Side-chain requirements for a nanobody against DhaM

A phenylalanine on a helix, accompanied by leucines, a valine and a methionine, was the most distinctive residue of the site examined here. The target was DhaM, the phosphoryl donor subunit of dihydroxyacetone kinase from Macrococcus armenti, and the binder was a nanobody. All structures and effects came from computation, and none was measured in an experiment.

The target sequence was: MEILIVSHSEDVAKGTKVLLEQMAKDVVVKTTGGINGEIGTSIDDIIEMFDSVEGEAICFYDIGSSKMNIEMALEMNDYSNIHIAHYPVLEGAFLASVESILGKNTDEIFESLAQNFKEKIK

The starting nanobody was: QVQLQESGGGLVQPGGSLRLSCIASGRIDSSFFFGWFRQVPGKERTFVSGIMVSNGTTYYVNSVKGRFTISRDRAKNTVYLQMNSLKPEDTAVYYCAAVDFSEAVLYWGQGTQVTVSS

Here is the predicted structure of the unmutated complex.
């Protein structure tokens, strides 16, 4: 199980990854965010990250423009192994990381996310 | 700023019980997660149990499930780990950790030694 984080801010994405790794060292966390040190997301970087995933992944995003680029990436390629979570990035990715090290699968993790957090408005 | 202080460790025989306490100084709100980790010398620190402050949901690794109970006393700003049916493999330094999701900050206590031996 891999955790993917797409953020309009490179610093937010990397900071979230560092925090997750200190709490759940056995979980693979991949991040993308920012464009040349500025705010934004790159669909090419998202595709590169998605192509690197081995097995199943849960992808978190911060805001609507990141979500739009994720949706475009999903339309361009078949990523049936990448599950998009519409929940708070840091809290959601942290919970998913903890439950992944406890051996839960993606369906069980999404059940827990729904029980603990409000779903974002699509 | 949050500071964490563990207590309650000690020497206990197999099958015995201990209660660890972690007193948090500072403001704790619903954006926090508290965890217990343990470390055997020469190995990485590993997750044991945790509690989500927002809704009280608890988490346990399989090796301690049914034997350990995490709980929180809001009035005392204290997180507890009740450890029952202790085994020699539970011997470790136990660390309290707090994650502040709103600030993206992780806090660690200094650790308390638990030794399970005849």
């Amino acid at each position: 199980m891999e955790i993917l984080i797409v953020s309009h801010s490179e610093d937010v994405a990397k900071g979230t990854k560092v925090l997750l790794e200190q709490m759940a060292k056995d979980v693979v966390v991949k991040t993308t965010g920012g464009i040349n040190g500025e705010i934004g997301t790159s669909i090419d970087d998202i595709i590169e990250m998605f192509d690197s995933v081995e097995g199943e992944a849960i992808c978190f995003y911060d805001i609507g423009s990141s979500k739009m680029n994720i949706e475009m990436a999903l339309e361009m390629n078949d990523y049936s192994n990448i599950h998009i979570a519409h929940y708070p990035v840091l809290e959601g990715a942290f919970l998913a990381s903890v439950e992944s090290i406890l051996g839960k699968n993606t369906d069980e993790i999404f059940e827990s996310l729904a029980q603990n957090f409000k779903e974002k408005i699509k | 700023q949050v500071q964490l202080q563990e207590s309650g460790g000690g020497l206990v025989q197999p099958g015995g019980s201990l209660r660890l306490s972690c007193i948090a100084s500072g403001r704790i709100d619903s954006s926090f997660f508290f965890g217990w980790f343990r470390q055997v010398p020469g190995k990485e620190r590993t997750f044991v149990s945790g509690i989500m402050v927002s809704n009280g949901t608890t988490y346990y690794v399989n090796s301690v499930k049914g034997r350990f109970t995490i709980s929180r006393d809001r009035a005392k700003n204290t997180v507890y780990l009740q450890m029952n049916s202790l085994k020699p493999e539970d011997t470790a330094v136990y660390y309290c950790a707090a994650v502040d999701f709103s600030e993206a900050v992780l806090y660690w206590g200094q650790g308390t030694q638990v030794t399970v031996s005849s």

Residues were numbered sequentially along each chain, not by an antibody scheme. In the starting model, the target's Phe94 lay against the binder's Phe33 in CDR1 and Val99 and Phe101 in CDR3. From the framework, Phe37 met the target's Met23, Phe47 its Val98 and Ile101, and Val61 its Leu102. The binder's Glu44 formed a salt bridge with target Lys25, and its Asn55 a hydrogen bond with target Asn116. Each trial was made on, and compared with, the best design so far, called the current lead.

In trial 1, binding with F101Y was predicted to worsen greatly. The binder's Phe101 had rested against the target's Leu90, Glu91 and Phe94, and the variant could not be placed reliably. Tyrosine adds only a hydroxyl, so the ring tip probably had little room, or no partner for a polar group.

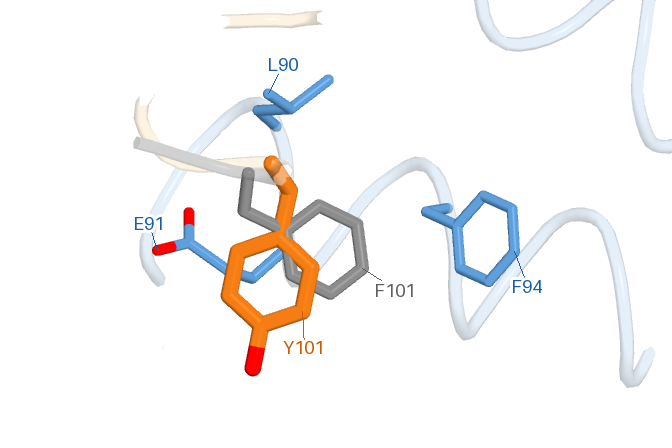
F101Y laid onto the earlier pose, with the old side chain in gray, the new one in orange, and target Leu90, Glu91 and Phe94 in blue. Here and below, any dashes link polar atoms that lie close in one sampled model; a bond that most other predictions lack is treated as absent in the text.

Trial 2 made the replacement G56N in CDR2, and the modelled hold on the target became tighter. Neither residue made a lasting contact with the target, so the contacts did not explain the gain. Asparagine may have restrained a loop that glycine left flexible. This variant became the current lead.

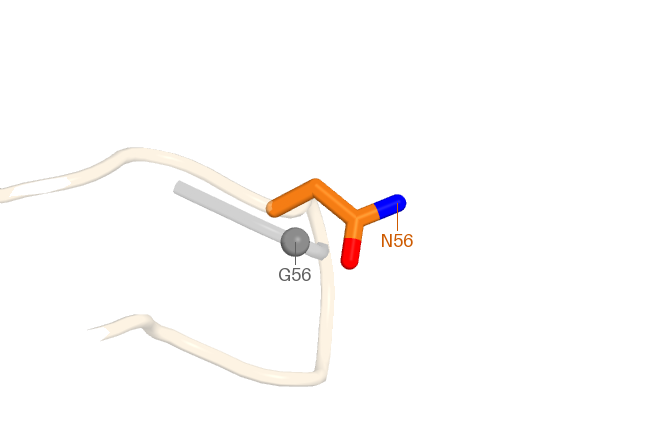
G56N, with no target residue near enough to be drawn.

With F33Y in trial 3, affinity was expected to decrease sharply. The binder's Phe33 had touched the target's Met23 and Phe94, whereas the variant gave no dependable complex. As at binder position 101, a hydroxyl seemed poorly suited to largely nonpolar surroundings, where it would shed water with little in return.

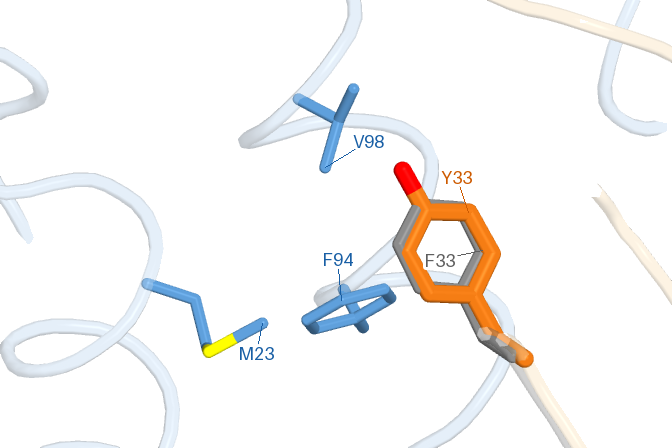
F33Y beside target Met23, Phe94 and Val98.

In trial 4, F33Y together with Y59A was computed to disfavor complex formation strongly. The binder's Tyr59, in CDR2, had spanned the target's Leu95, Val98, Glu99 and Leu102, a stretch too long for alanine to cover. No credible binding arrangement emerged, but F33Y alone had already had that effect, so the share of Y59A was unknown.

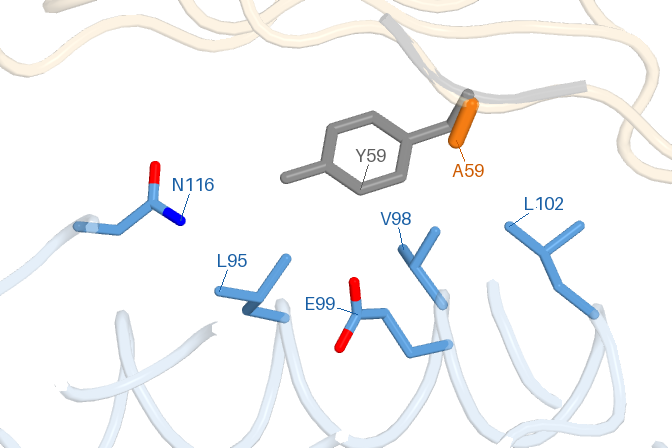
Y59A laid onto the earlier pose, near target Leu95, Val98, Glu99 and Leu102.

Predicted binding with A104L, in trial 5, worsened greatly. The binder's Ala104, in CDR3, had only grazed the target's Leu90, and with leucine the nanobody's placement became uncertain. A light contact apparently did not imply a cavity with room for a larger group.

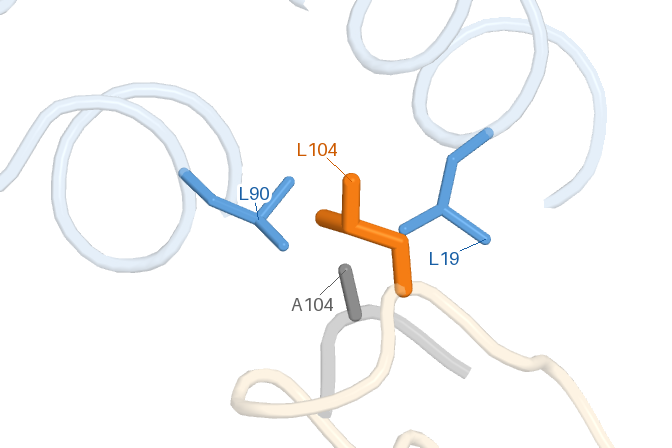
A104L beside target Leu19 and Leu90.

The replacement in trial 6 was Y59S, and the computed hold was much looser. No reliable complex remained. Serine kept a hydroxyl but lacked the ring that had lain along the target helix from Leu95 to Leu102, which suggested that a hydroxyl without that reach was insufficient.

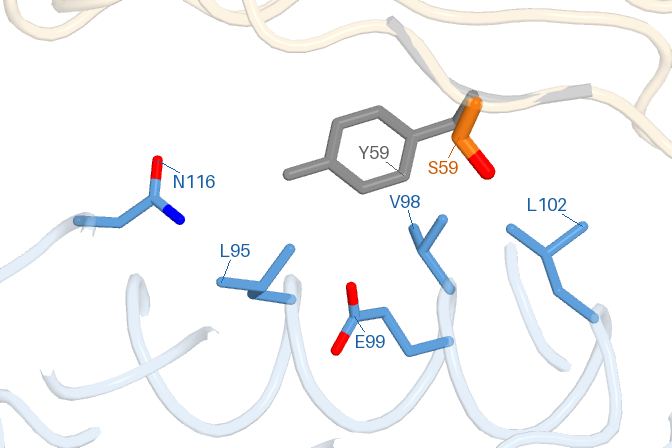
Y59S superimposed on the earlier pose, near target Leu95, Val98, Glu99 and Leu102.

With Y59V in trial 7, expected affinity fell steeply, and the binding mode was again unresolved. Valine is nonpolar, like the target's Leu95, Val98 and Leu102, but it is short and branches next to the backbone. It probably could not cover the surface that tyrosine had.

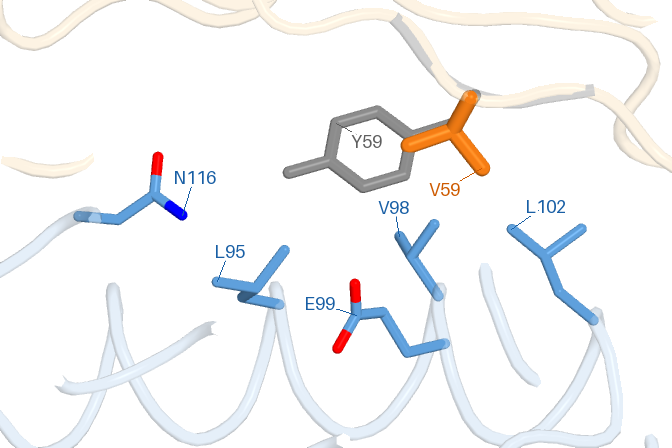
Y59V laid onto the earlier pose, near target Leu95, Val98, Glu99 and Leu102.

In trial 8, S54E with Y59H was predicted to disfavor complex formation heavily. The binder's Ser54, in CDR2, had no persistent target contact, and the variant could not be positioned with confidence. Histidine, smaller and more polar than tyrosine, may have covered the target helix poorly, although a cost from the new glutamate could not be excluded.

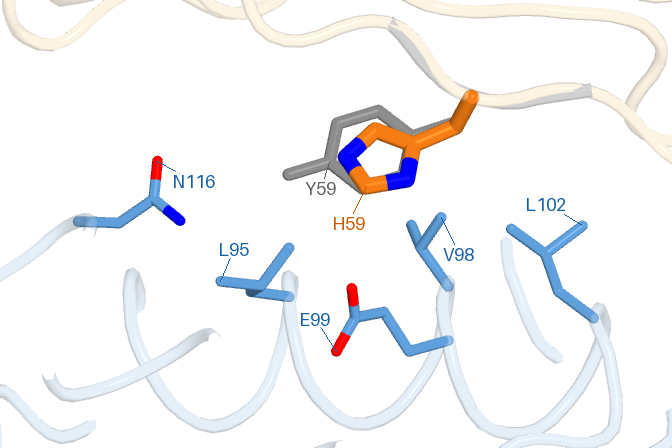
Y59H set on the earlier pose, near target Leu95, Val98, Glu99 and Leu102.

In trial 9, modelled binding with Y59R and L106A improved. The binder's Arg59 kept tyrosine's contacts with the target's Leu95, Glu99 and Leu102, lost Val98, and added a salt bridge to Glu99. Arginine plausibly suited this helix because its long stem could lie on the leucines while its charged tip met the glutamate. In CDR3, Leu106 had pressed against the target's Leu19 and Gln22, whereas Ala106 only brushed these and Met23. The binder's Met52 also gained contact with target Leu95. Neither replacement could be credited separately, and both joined G56N in the current lead.

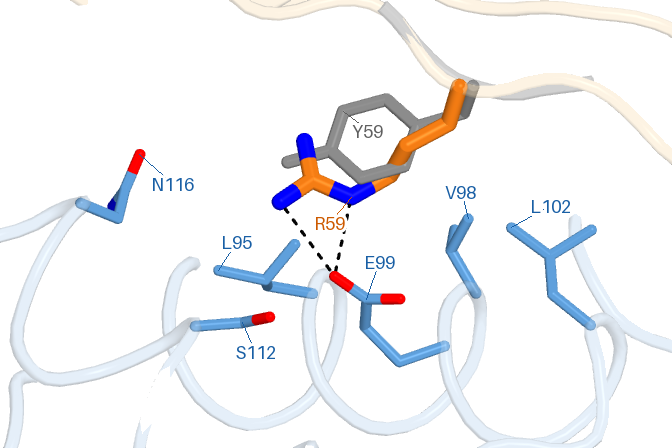
Y59R among target Leu95, Val98, Glu99, Leu102, Ser112 and Asn116.

Trial 10 applied A104L to this design, and the predicted hold became far looser. Alanine had skimmed the target's Leu19 and Leu90, while leucine lay against its Gly15 and Leu90. Elsewhere, the hydrogen bond to target Asn116 passed from binder Asn55 to Thr57, target Leu102 exchanged binder Arg59 for Val61, and binder Met52 left target Leu95. The added bulk appeared to shift the nanobody's seating, so more local contact came with a poorer interface.

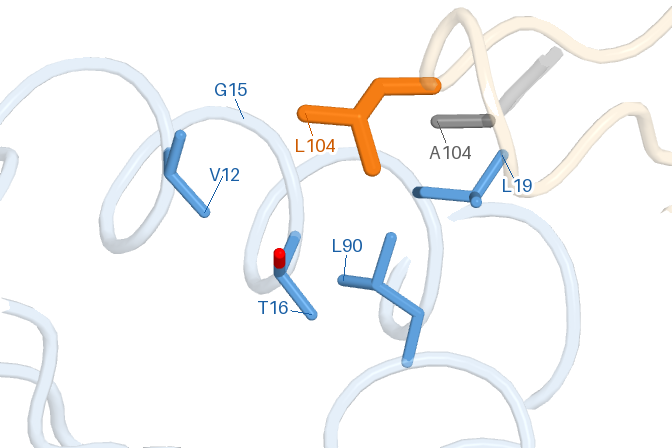
A104L among target Val12, Gly15, Thr16, Leu19 and Leu90.

With R59L in trial 11, affinity was expected to decrease markedly. Leucine touched the target's Leu95 and Val98 but gave up Leu102 and the salt bridge with Glu99. Among other shifts, the binder's Met52 moved from target Leu95 to Phe117, and its Trp108 lost a hydrogen bond to target Gln22. Nonpolar contact alone seemed unable to replace arginine's reach and charge.

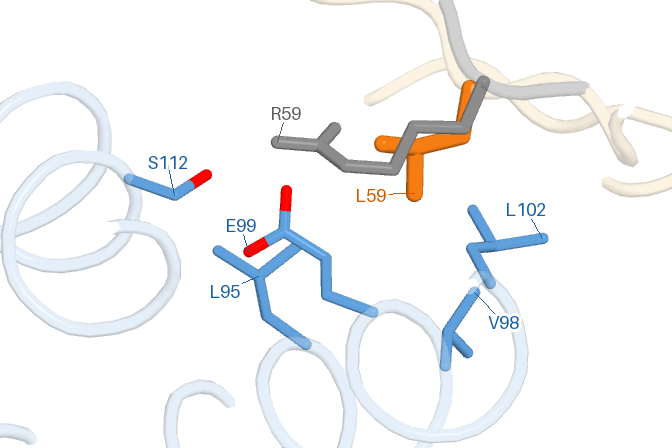
R59L beside target Leu95, Val98, Glu99, Leu102 and Ser112.

In trial 12, F33V was computed to disfavor complex formation strongly. The binder's Phe33 had rested on the target's Phe94, and the valine variant had no trustworthy placement. Taken with F33Y, this suggested that the position needed a side chain both large and wholly nonpolar.

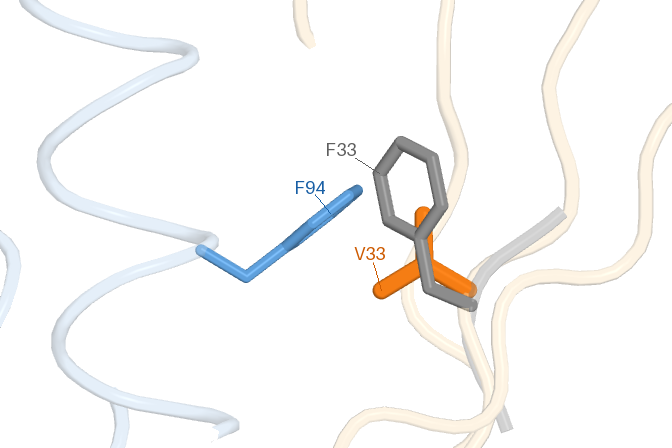
F33V laid onto the earlier pose, next to target Phe94.

In trial 13, binding with R59Y and A104L was predicted to worsen greatly. The binder's Tyr59 regained its former contacts along the target helix but could form no salt bridge, and its Leu104 met target Leu90. Binder Val61 gained target Leu102, while binder Met52 lost target Leu95. Because A104L was very costly alone, the trial did not rank tyrosine against arginine.

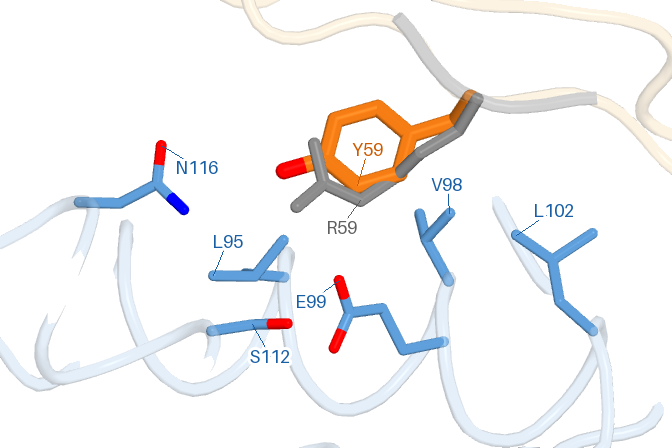
R59Y among target Leu95, Val98, Glu99, Leu102, Ser112 and Asn116.

Trial 14 combined M52F with A104L, and the modelled hold was much looser. In CDR2, Phe52 kept methionine's contact with the target's Leu95 and added its Phe94. As in trial 10, the binder's Leu104 met target Gly15 and Leu90, and its Thr57 bonded to target Asn116. The new ring did not offset A104L, and its own effect remained unknown.

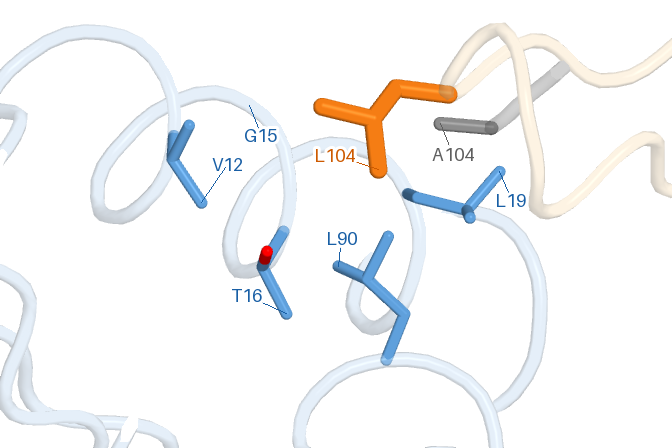
A104L with target Val12, Gly15, Thr16, Leu19 and Leu90.

With M52I in trial 15, expected affinity dropped sharply. The binder's Met52 had lain against the target's Leu95, and the variant yielded no reliable complex. Isoleucine is similar in size and also nonpolar, so its shorter, branched shape was the likelier cause.

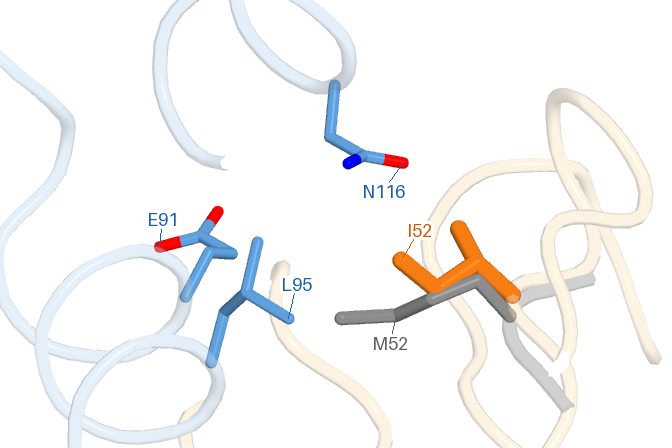
M52I beside target Glu91, Leu95 and Asn116.

In trial 16, M52L was predicted to disfavor complex formation severely. Moving the branch one carbon further from the backbone still left the nanobody without a convincing position. Methionine's slender, flexible chain may have reached the target's Leu95 in a way that neither branched residue could.

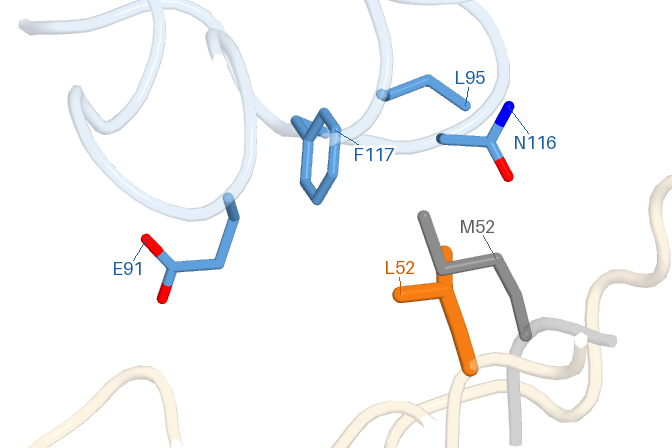
M52L beside target Glu91, Leu95, Asn116 and Phe117.

In trial 17, computed binding with V99F improved. The binder's Val99 had touched the target's Met23 and Phe94, and Phe99 kept both while extending to its Leu19 and Gln22. Target Met23 exchanged binder Trp108 for Phe47, and the binder's Arg59 and Val61 gained target Val98 and Leu102, respectively. The ring probably filled space between the two helical stretches of the target that valine had left open. V99F was carried into the current lead.

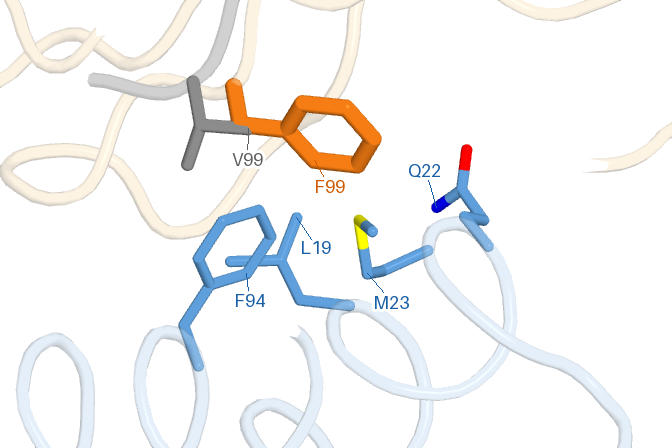
V99F among target Leu19, Gln22, Met23 and Phe94.

The replacement in trial 18 was R59L, and the predicted hold became looser. Leucine preserved the contacts with the target's Val98 and Leu102 but lost the salt bridge to its Glu99 and a hydrogen bond that arginine now made to its Ser112. The binder's Met52 gained target Phe117. Since the nonpolar contacts survived, the decline pointed to the value of arginine's polar tip.

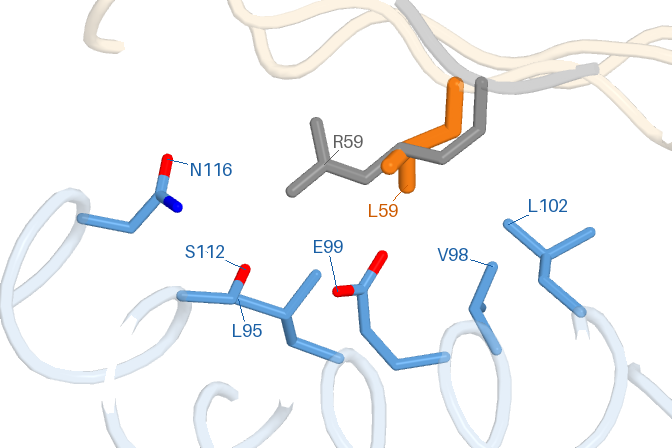
R59L among target Leu95, Val98, Glu99, Leu102, Ser112 and Asn116.

The best design overall was that of trial 17, carrying G56N, Y59R, V99F and L106A. It was predicted to bind far better than the starting nanobody, and its interface was modelled with confidence.

Its sequence was: QVQLQESGGGLVQPGGSLRLSCIASGRIDSSFFFGWFRQVPGKERTFVSGIMVSNNTTRYVNSVKGRFTISRDRAKNTVYLQMNSLKPEDTAVYYCAAFDFSEAVAYWGQGTQVTVSS

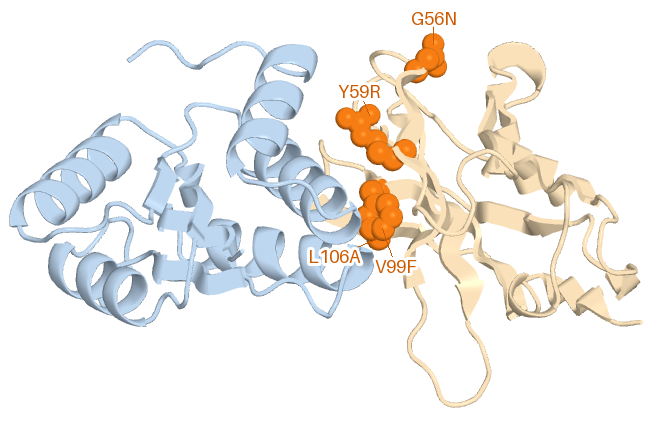
The whole final complex, with the target in pale blue, the binder in pale orange, and the side chains that differ from the start as orange spheres.

Overall, the predictions favored a binder that surrounded the target's Phe94 with phenylalanines at positions 33, 99 and 101. Framework Phe37, Phe47 and Val61 extended this nonpolar cover over the target's Met23, Val98, Ile101 and Leu102, and the binder's Asn55 and Trp108 formed hydrogen bonds to target Asn116 and Gln22, although none of these five was varied. At binder position 59, the models favored a long side chain, with arginine both lying along the helix and pairing with target Glu99. They also favored methionine at binder position 52, alanine over leucine at 104 and, for unclear reasons, asparagine at 56, while alanine at 106 was never tested alone. The binder replacements to avoid, by these predictions, were a ring hydroxyl at 33 or 101, valine at 33, branched aliphatic residues at 52, short or purely aliphatic residues at 59, and leucine's bulk at 104.